The target, the transcription negative regulator ChrR from Gammaproteobacteria: MLEQEALLARHQWEPLAEGVFIATLYASGEEGPRAALLHYLPGARVANHLHRGFEHILILHGSQQDGAVTYGVGDLVIHRPGTGHDILSVEGCIALGIWEKPVQF

The starting binder, an antibody Fv: VH: QVQLVQSGAEVKKPGSSVKVSCKASGGDFLYSLINWVRQAPGQGLEWMGGIFPYYNITNYAQKFQGRVTITADKSTSTAYMELSSLRSEDTAVYYCARWHLLVRLSDDDRHVWGQGTTVTVSS VL: QSVLTQPPSASGTPGQRVTISCSGSSSIMDKYNLNWYQQLPGTAPKLLIYDYNKRPSGVPDRFSGSKSGTSASLAISGLQSEDEADYYCAAFSYSKLDEVFGGGIKLTVL

Folding the sequences together gives this model.
């Protein structure tokens, strides 16, 4: 898999939430599809709200917990519209997110 | 435990610059969000700007845009705030404060303030 | 411009419960983390409450915070003379990396 430092150095990061950063790859206006990298520092959490469209998450480095399930490198997680979840990354992680609609963090 | 130790008091002339340091001891400097806040005599707290050292991301209050520069030296765990073109109304106590972004640390490490640095601008 | 409004002063007597308010727009109060700081005379501020109602360790449980609509409150029960201080609400955004302070309120213990 990709080395963490090389992956982080290749992108322009912005703060998103406490301990969470985002590097946008593609966005179609305010309400359209988008893709981004997410970087969770160790121990960071995101309380997700209702997904308005499909959310695809691929773990590139580290791991994250979604409830009782832990996802690691190479895992692809797909969330349906109308669902929500809390994410915790104990060790930190880098993930690729692809969304049909914006998600309110 | 994390402590923020700031540089000593300064007396400056109008038109000069001041650079205040804020050294963090204990805890992880990289996972810190360092804010700079000032307080003029008899006045409330005023946010000046902040830095996230991990990505070297800064933001400044519009009032200070163009006069303030905030930097961090990761090797010494020290943040700096430089204010240029000083005026008498810049006389204040300047504080650094830190939010720790690793939420698993104890609550008493979550947010700490430095002791403050008095800057007096007079001719 | 301050977008957080606090009354300029409040008072109480030892043992009394005092409530201090802070109000702002929905864009701030719905999106930012609201914190409370205590500043004793001649000292740096100290965090009392974070994210509306969370109390750091070491802060007595007679300090509590709450939110209702676009208003936040700091309550101090069992008021003590050492509670005489300035109290600031502040709103912080991790995504925008900015902070807004209320004007502060001077609490006098009579």

The site included a largely nonpolar patch formed by target Leu8 on a helix, Pro15, Phe21 and His39 on strands, and Trp13, Leu41 and Pro42 in loops. Beside it, target Leu16 and Ala17 led into a loop carrying the acidic Glu18. Residues marked heavy or light belong to the antibody, and numbering runs sequentially along each chain. All structures and binding effects here were inferred by computation, not observed.

Introducing light Y94N into the starting binder lowered its predicted affinity. In CDR-L3, light Tyr94 had rested against target Ala17 and Glu18. The much shorter asparagine probably could not cover that surface, although this design could not be placed on the target reliably enough to tell.

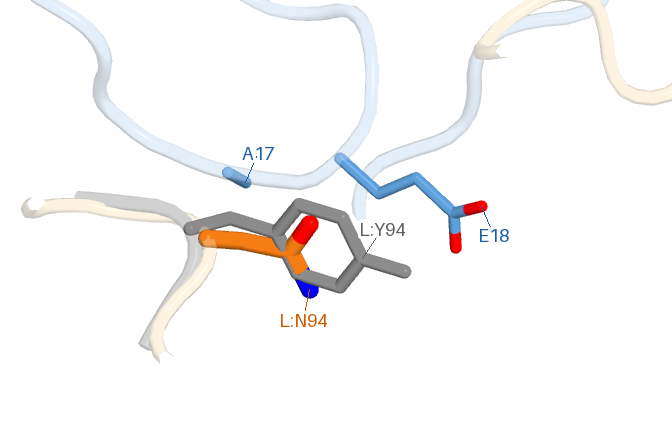
Light Y94N beside target Ala17 and Glu18, with the old side chain gray, the new one orange and target residues blue. In every panel, a dashed line is a polar contact in that particular model; some don't hold up in repeat predictions, and the text doesn't count them.

Two replacements were made together, heavy V103N and light S95Y, and predicted binding declined. Heavy Val103 in CDR-H3 had only grazed target Glu18 and Gly43, while light Ser95 in CDR-L3 lay against target Leu16. No dependable arrangement emerged for the new design, so the cause remained open.

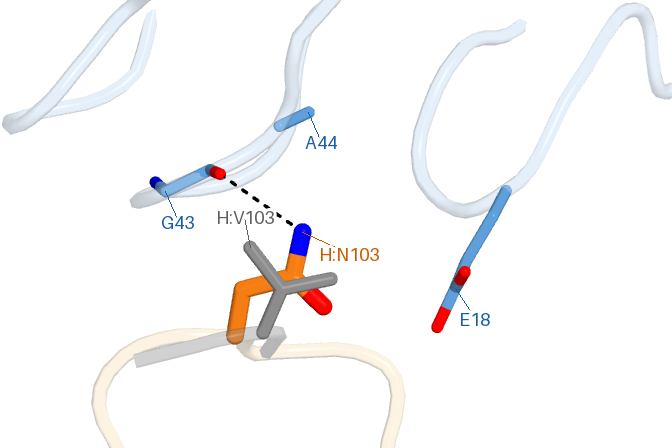
Heavy V103N with target Glu18, Gly43 and Ala44.

With heavy Y55Q and L102E, modelled affinity decreased. Heavy Tyr55 in CDR-H2 had contacted target Trp13, Phe21 and His39, hydrogen-bonding to the histidine, and heavy Leu102 in CDR-H3 had met target Pro42. Both replacements traded nonpolar surface for flexible polar groups, plausibly a poor match for these rings, but the new binding geometry was uncertain.

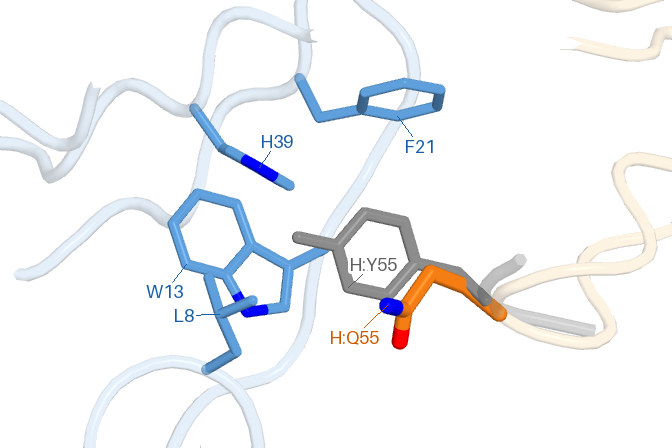
Heavy Y55Q laid onto the earlier design's pose, with target Leu8, Trp13, Phe21 and His39.

Introducing heavy F52H and light K31S reduced the expected affinity. Heavy Phe52 in CDR-H2 had packed against target Phe21 and Leu41, whereas light Lys31 in CDR-L1 had no lasting contact. The more polar ring was therefore the likelier cause, though the replacements were not separated and the complex could not be modelled with confidence. The starting binder remained the running best.

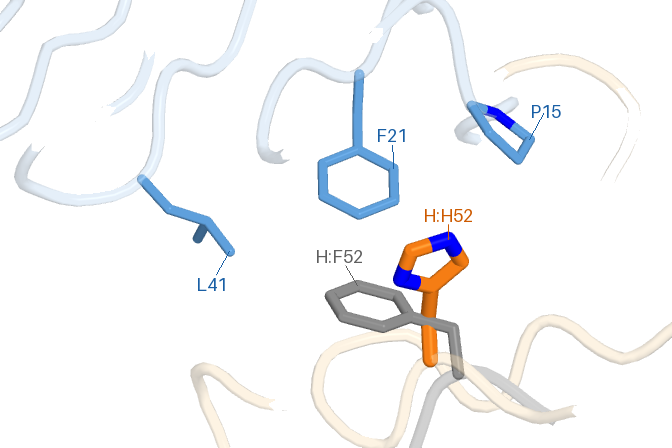
Heavy F52H with target Pro15, Phe21 and Leu41.

A single replacement was made, light S95K, and the predicted outcome was an improvement. Lysine lay against target Leu16 as serine had, and heavy Phe52 gained a contact with target Pro15. The long, positive side chain may have suited this acidic stretch of the target, although it formed no salt bridge. This design became the running best.

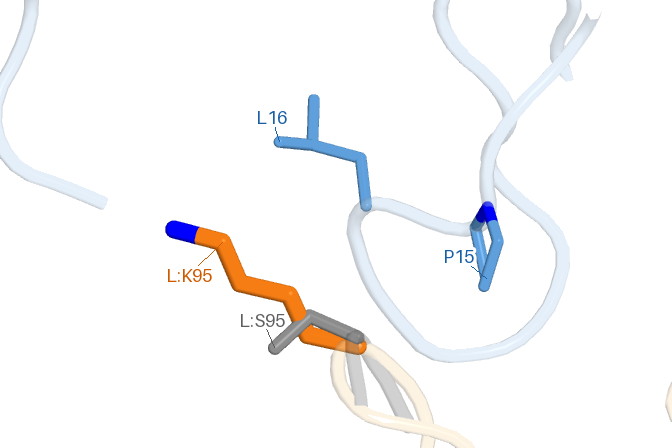
Light S95K with target Pro15 and Leu16.

The heavy L101A design's computed affinity decreased sharply. In CDR-H3, heavy Leu101 had leaned on target Leu41, and with alanine the antibody had no reliable placement. Cutting leucine back to a methyl group removes most of its hydrophobic surface, which suggested that this leucine pairing helped anchor the interface.

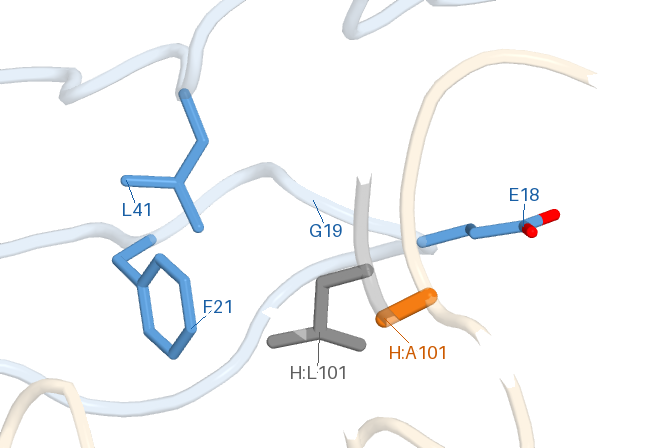
Heavy L101A with target Glu18, Gly19, Phe21 and Leu41.

Introducing heavy R110K kept predicted affinity about the same. At this CDR-H3 position, arginine and lysine each formed a salt bridge with target Glu18, so positive charge apparently mattered more than the shape of the group carrying it. The running best kept its arginine.

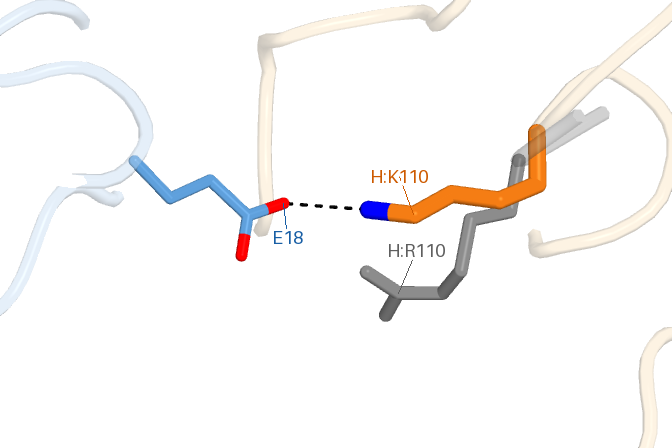
Heavy R110K with target Glu18.

Heavy F52Y and Y55H were made together, and the outcome for modelled binding was a large improvement. Heavy Tyr52 retained the phenylalanine's contacts with target Pro15 and Phe21. Heavy His55 still met target Trp13 and Phe21 and hydrogen-bonded to His39, but its other packing moved from His39 to Leu8. The compact ring may have fitted better, though neither replacement could be credited alone. Both entered the running best.

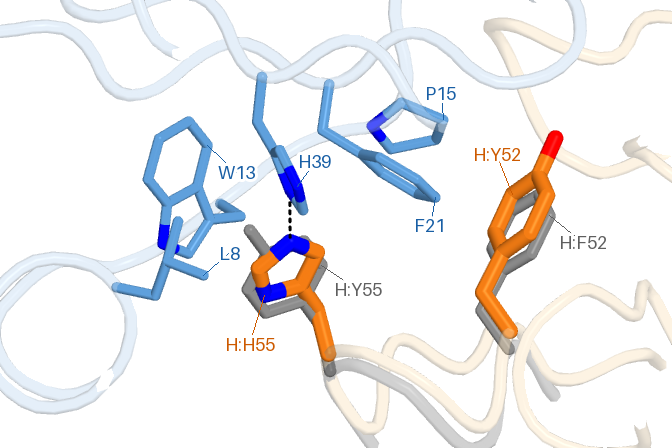
Heavy Y55H and F52Y with target Leu8, Trp13, Pro15, Phe21 and His39.

With light Y94Q and K95N, expected affinity fell steeply. Light Gln94 stayed against target Glu18 and hydrogen-bonded to its backbone, but lost the tyrosine's contact with Ala17. Light Asn95 still touched target Leu16, and heavy Leu102 picked up target Leu41. A new hydrogen bond often merely replaces one to water, and here it seemingly could not offset losing both a ring and a charge.

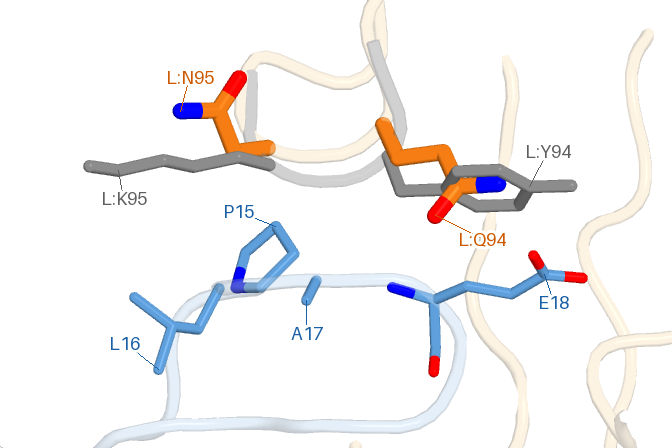
Light Y94Q and K95N with target Pro15, Leu16, Ala17 and Glu18.

Introducing heavy Y31R and R110N greatly lowered predicted affinity. In CDR-H1, heavy Arg31 kept the tyrosine's contacts with target Leu41 and Pro42 and added a hydrogen bond to the proline's backbone. Heavy Asn110, however, let go of target Glu18. The antibody shifted, parting heavy His55 from target Leu8, heavy Arg104 from target Gly43, and light Tyr94 from target Ala17. The broken salt bridge was a plausible contributor.

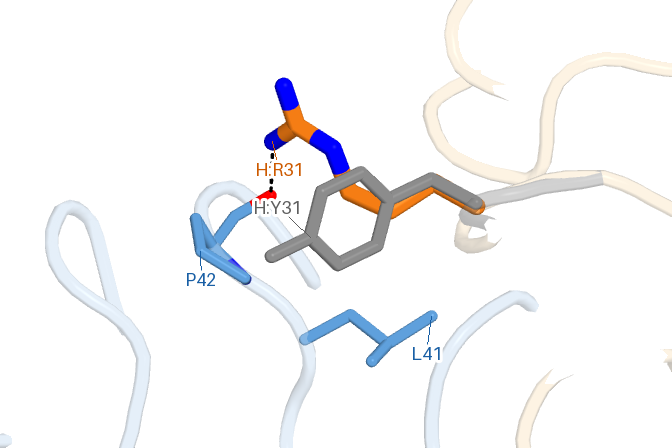
Heavy Y31R with target Leu41 and Pro42.

Heavy V103N, heavy R110K and light Y94F were combined, and computed binding improved. Heavy Asn103 gave up the valine's contact with target Glu18, while heavy Lys110 preserved the salt bridge. Light Phe94 stayed on target Glu18 but no longer met Ala17. These contacts did not explain the gain, and R110K alone had made little difference. All three were carried into the running best.

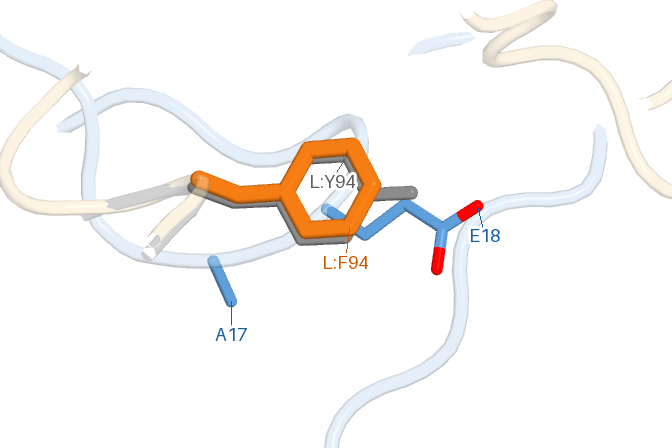
Light Y94F with target Ala17 and Glu18.

The heavy R104Y design's predicted affinity was roughly maintained. Heavy Arg104 in CDR-H3 had rested on target Val90, whereas tyrosine lay against target Pro42 and Gly43. One patch of packing seemed to substitute for another, and the running best was unchanged.

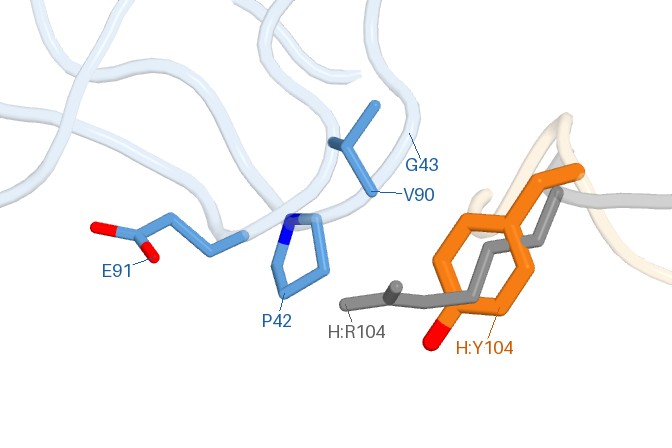
Heavy R104Y with target Pro42, Gly43, Val90 and Glu91.

Introducing heavy Y31K, R104H and K110H lowered modelled affinity. Heavy Lys31 still met target Leu41 and Pro42, and heavy His104 exchanged target Val90 for a hydrogen bond to the Gly43 backbone. Heavy Leu101 moved from target Leu41 to Gly19, and heavy Leu102 gained target Gly43. Heavy His110, shorter than lysine and mostly uncharged, lost the salt bridge to target Glu18, which may have accounted for part of the decline.

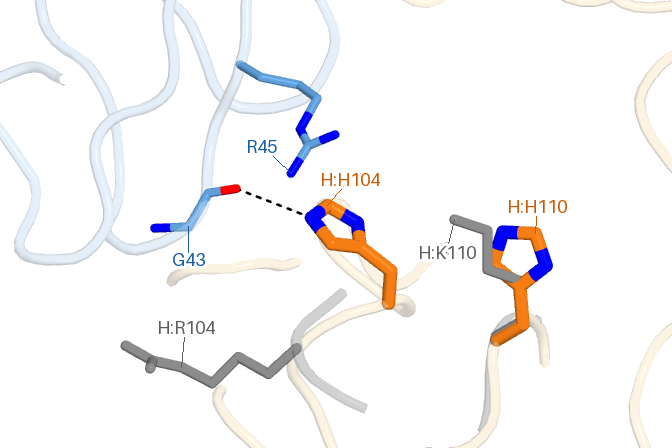
Heavy R104H and K110H with target Gly43 and Arg45, the old binder laid onto the new pose.

Heavy Y54H and N103V were made together, and the expected outcome was a large decline. In CDR-H2, heavy Tyr54 had spanned target Leu8, His39 and Leu41, which the smaller histidine only brushed. Heavy Val103 touched target Gly43, where asparagine had no stable partner. The weakened aromatic packing seemed the likelier cause, though the return to valine could have contributed.

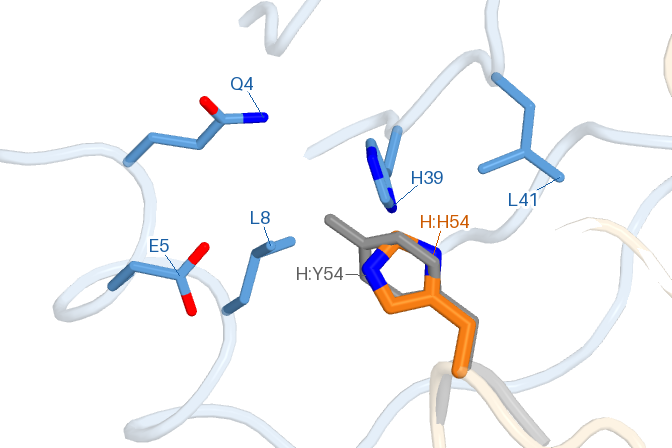
Heavy Y54H with target Gln4, Glu5, Leu8, His39 and Leu41.

The light K95Y design's computed affinity decreased. Both side chains lay against target Leu16, so contacts alone gave no explanation. Lysine had now outperformed both serine and tyrosine in single replacements, consistent with a preference for charge or flexible reach over bulk.

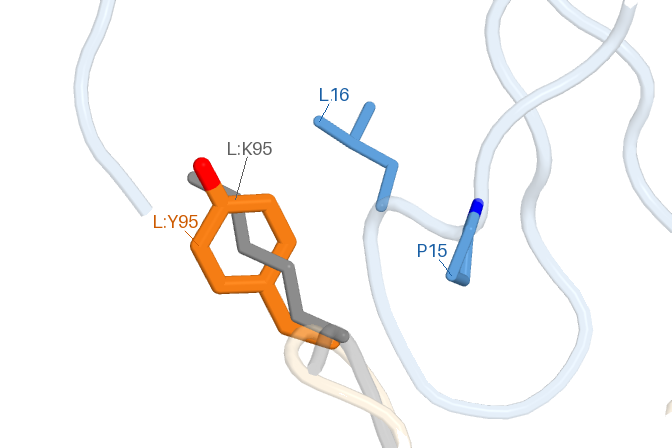
Light K95Y with target Pro15 and Leu16.

Introducing heavy H55V lowered predicted affinity. Valine kept the contacts with target Trp13 and Phe21 but lost Leu8 and the hydrogen bond to His39. Heavy Tyr54 took over that bond and met target Phe21, leaving Leu8 and Leu41. Heavy Ile57 also lost target Trp13, while light Phe94 gained target Ala17. Histidine's reach and polarity may thus have helped keep its neighbours in place.

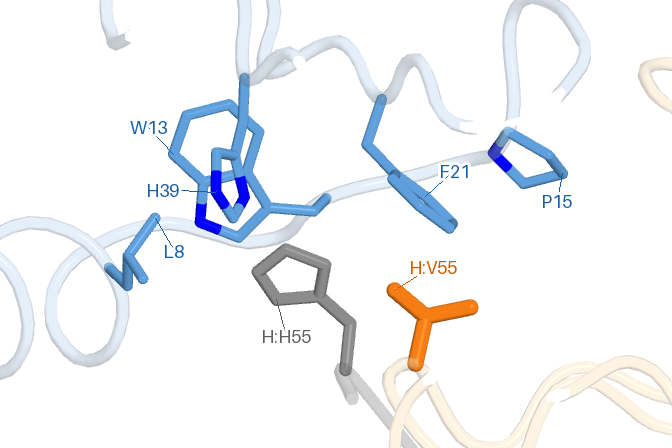
Heavy H55V with target Leu8, Trp13, Pro15, Phe21 and His39.

The best design overall: VH: QVQLVQSGAEVKKPGSSVKVSCKASGGDFLYSLINWVRQAPGQGLEWMGGIYPYHNITNYAQKFQGRVTITADKSTSTAYMELSSLRSEDTAVYYCARWHLLNRLSDDDKHVWGQGTTVTVSS VL: QSVLTQPPSASGTPGQRVTISCSGSSSIMDKYNLNWYQQLPGTAPKLLIYDYNKRPSGVPDRFSGSKSGTSASLAISGLQSEDEADYYCAAFSFKKLDEVFGGGIKLTVL

It carried heavy F52Y, Y55H, V103N and R110K with light Y94F and S95K. Its interface was modelled with confidence, and it was predicted to bind far better than the starting antibody.

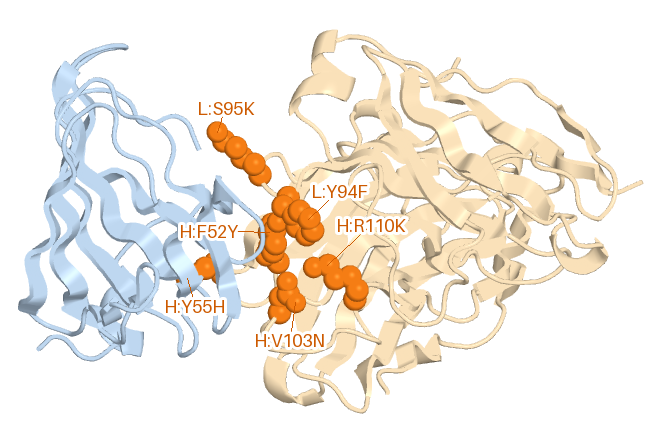
The whole final complex, with the target pale blue, the binder pale orange and side chains that differ from the start as orange spheres.

Taken together, the predictions favored covering the target's nonpolar patch with CDR-H2 rings: heavy Tyr52 on target Pro15 and Phe21, heavy Tyr54 across target Leu8, His39 and Leu41, and heavy His55 both packing and hydrogen-bonding to target His39. They also favored a bulky hydrophobic residue at heavy 101 against target Leu41, with heavy Tyr31, Ile57 and Leu102 completing the cover. Along target Leu16 to Glu18, they preferred arginine or lysine at heavy 110, an aromatic ring at light 94 and lysine at light 95. Heavy 104 tolerated either arginine or tyrosine.

Several of these preferences rested on combined replacements and were correspondingly less certain. In general, the predictions disfavored shortening heavy Leu101 or Tyr54, exchanging contacting rings for amides, and giving up the positive charge opposite target Glu18, even when a new backbone hydrogen bond appeared elsewhere.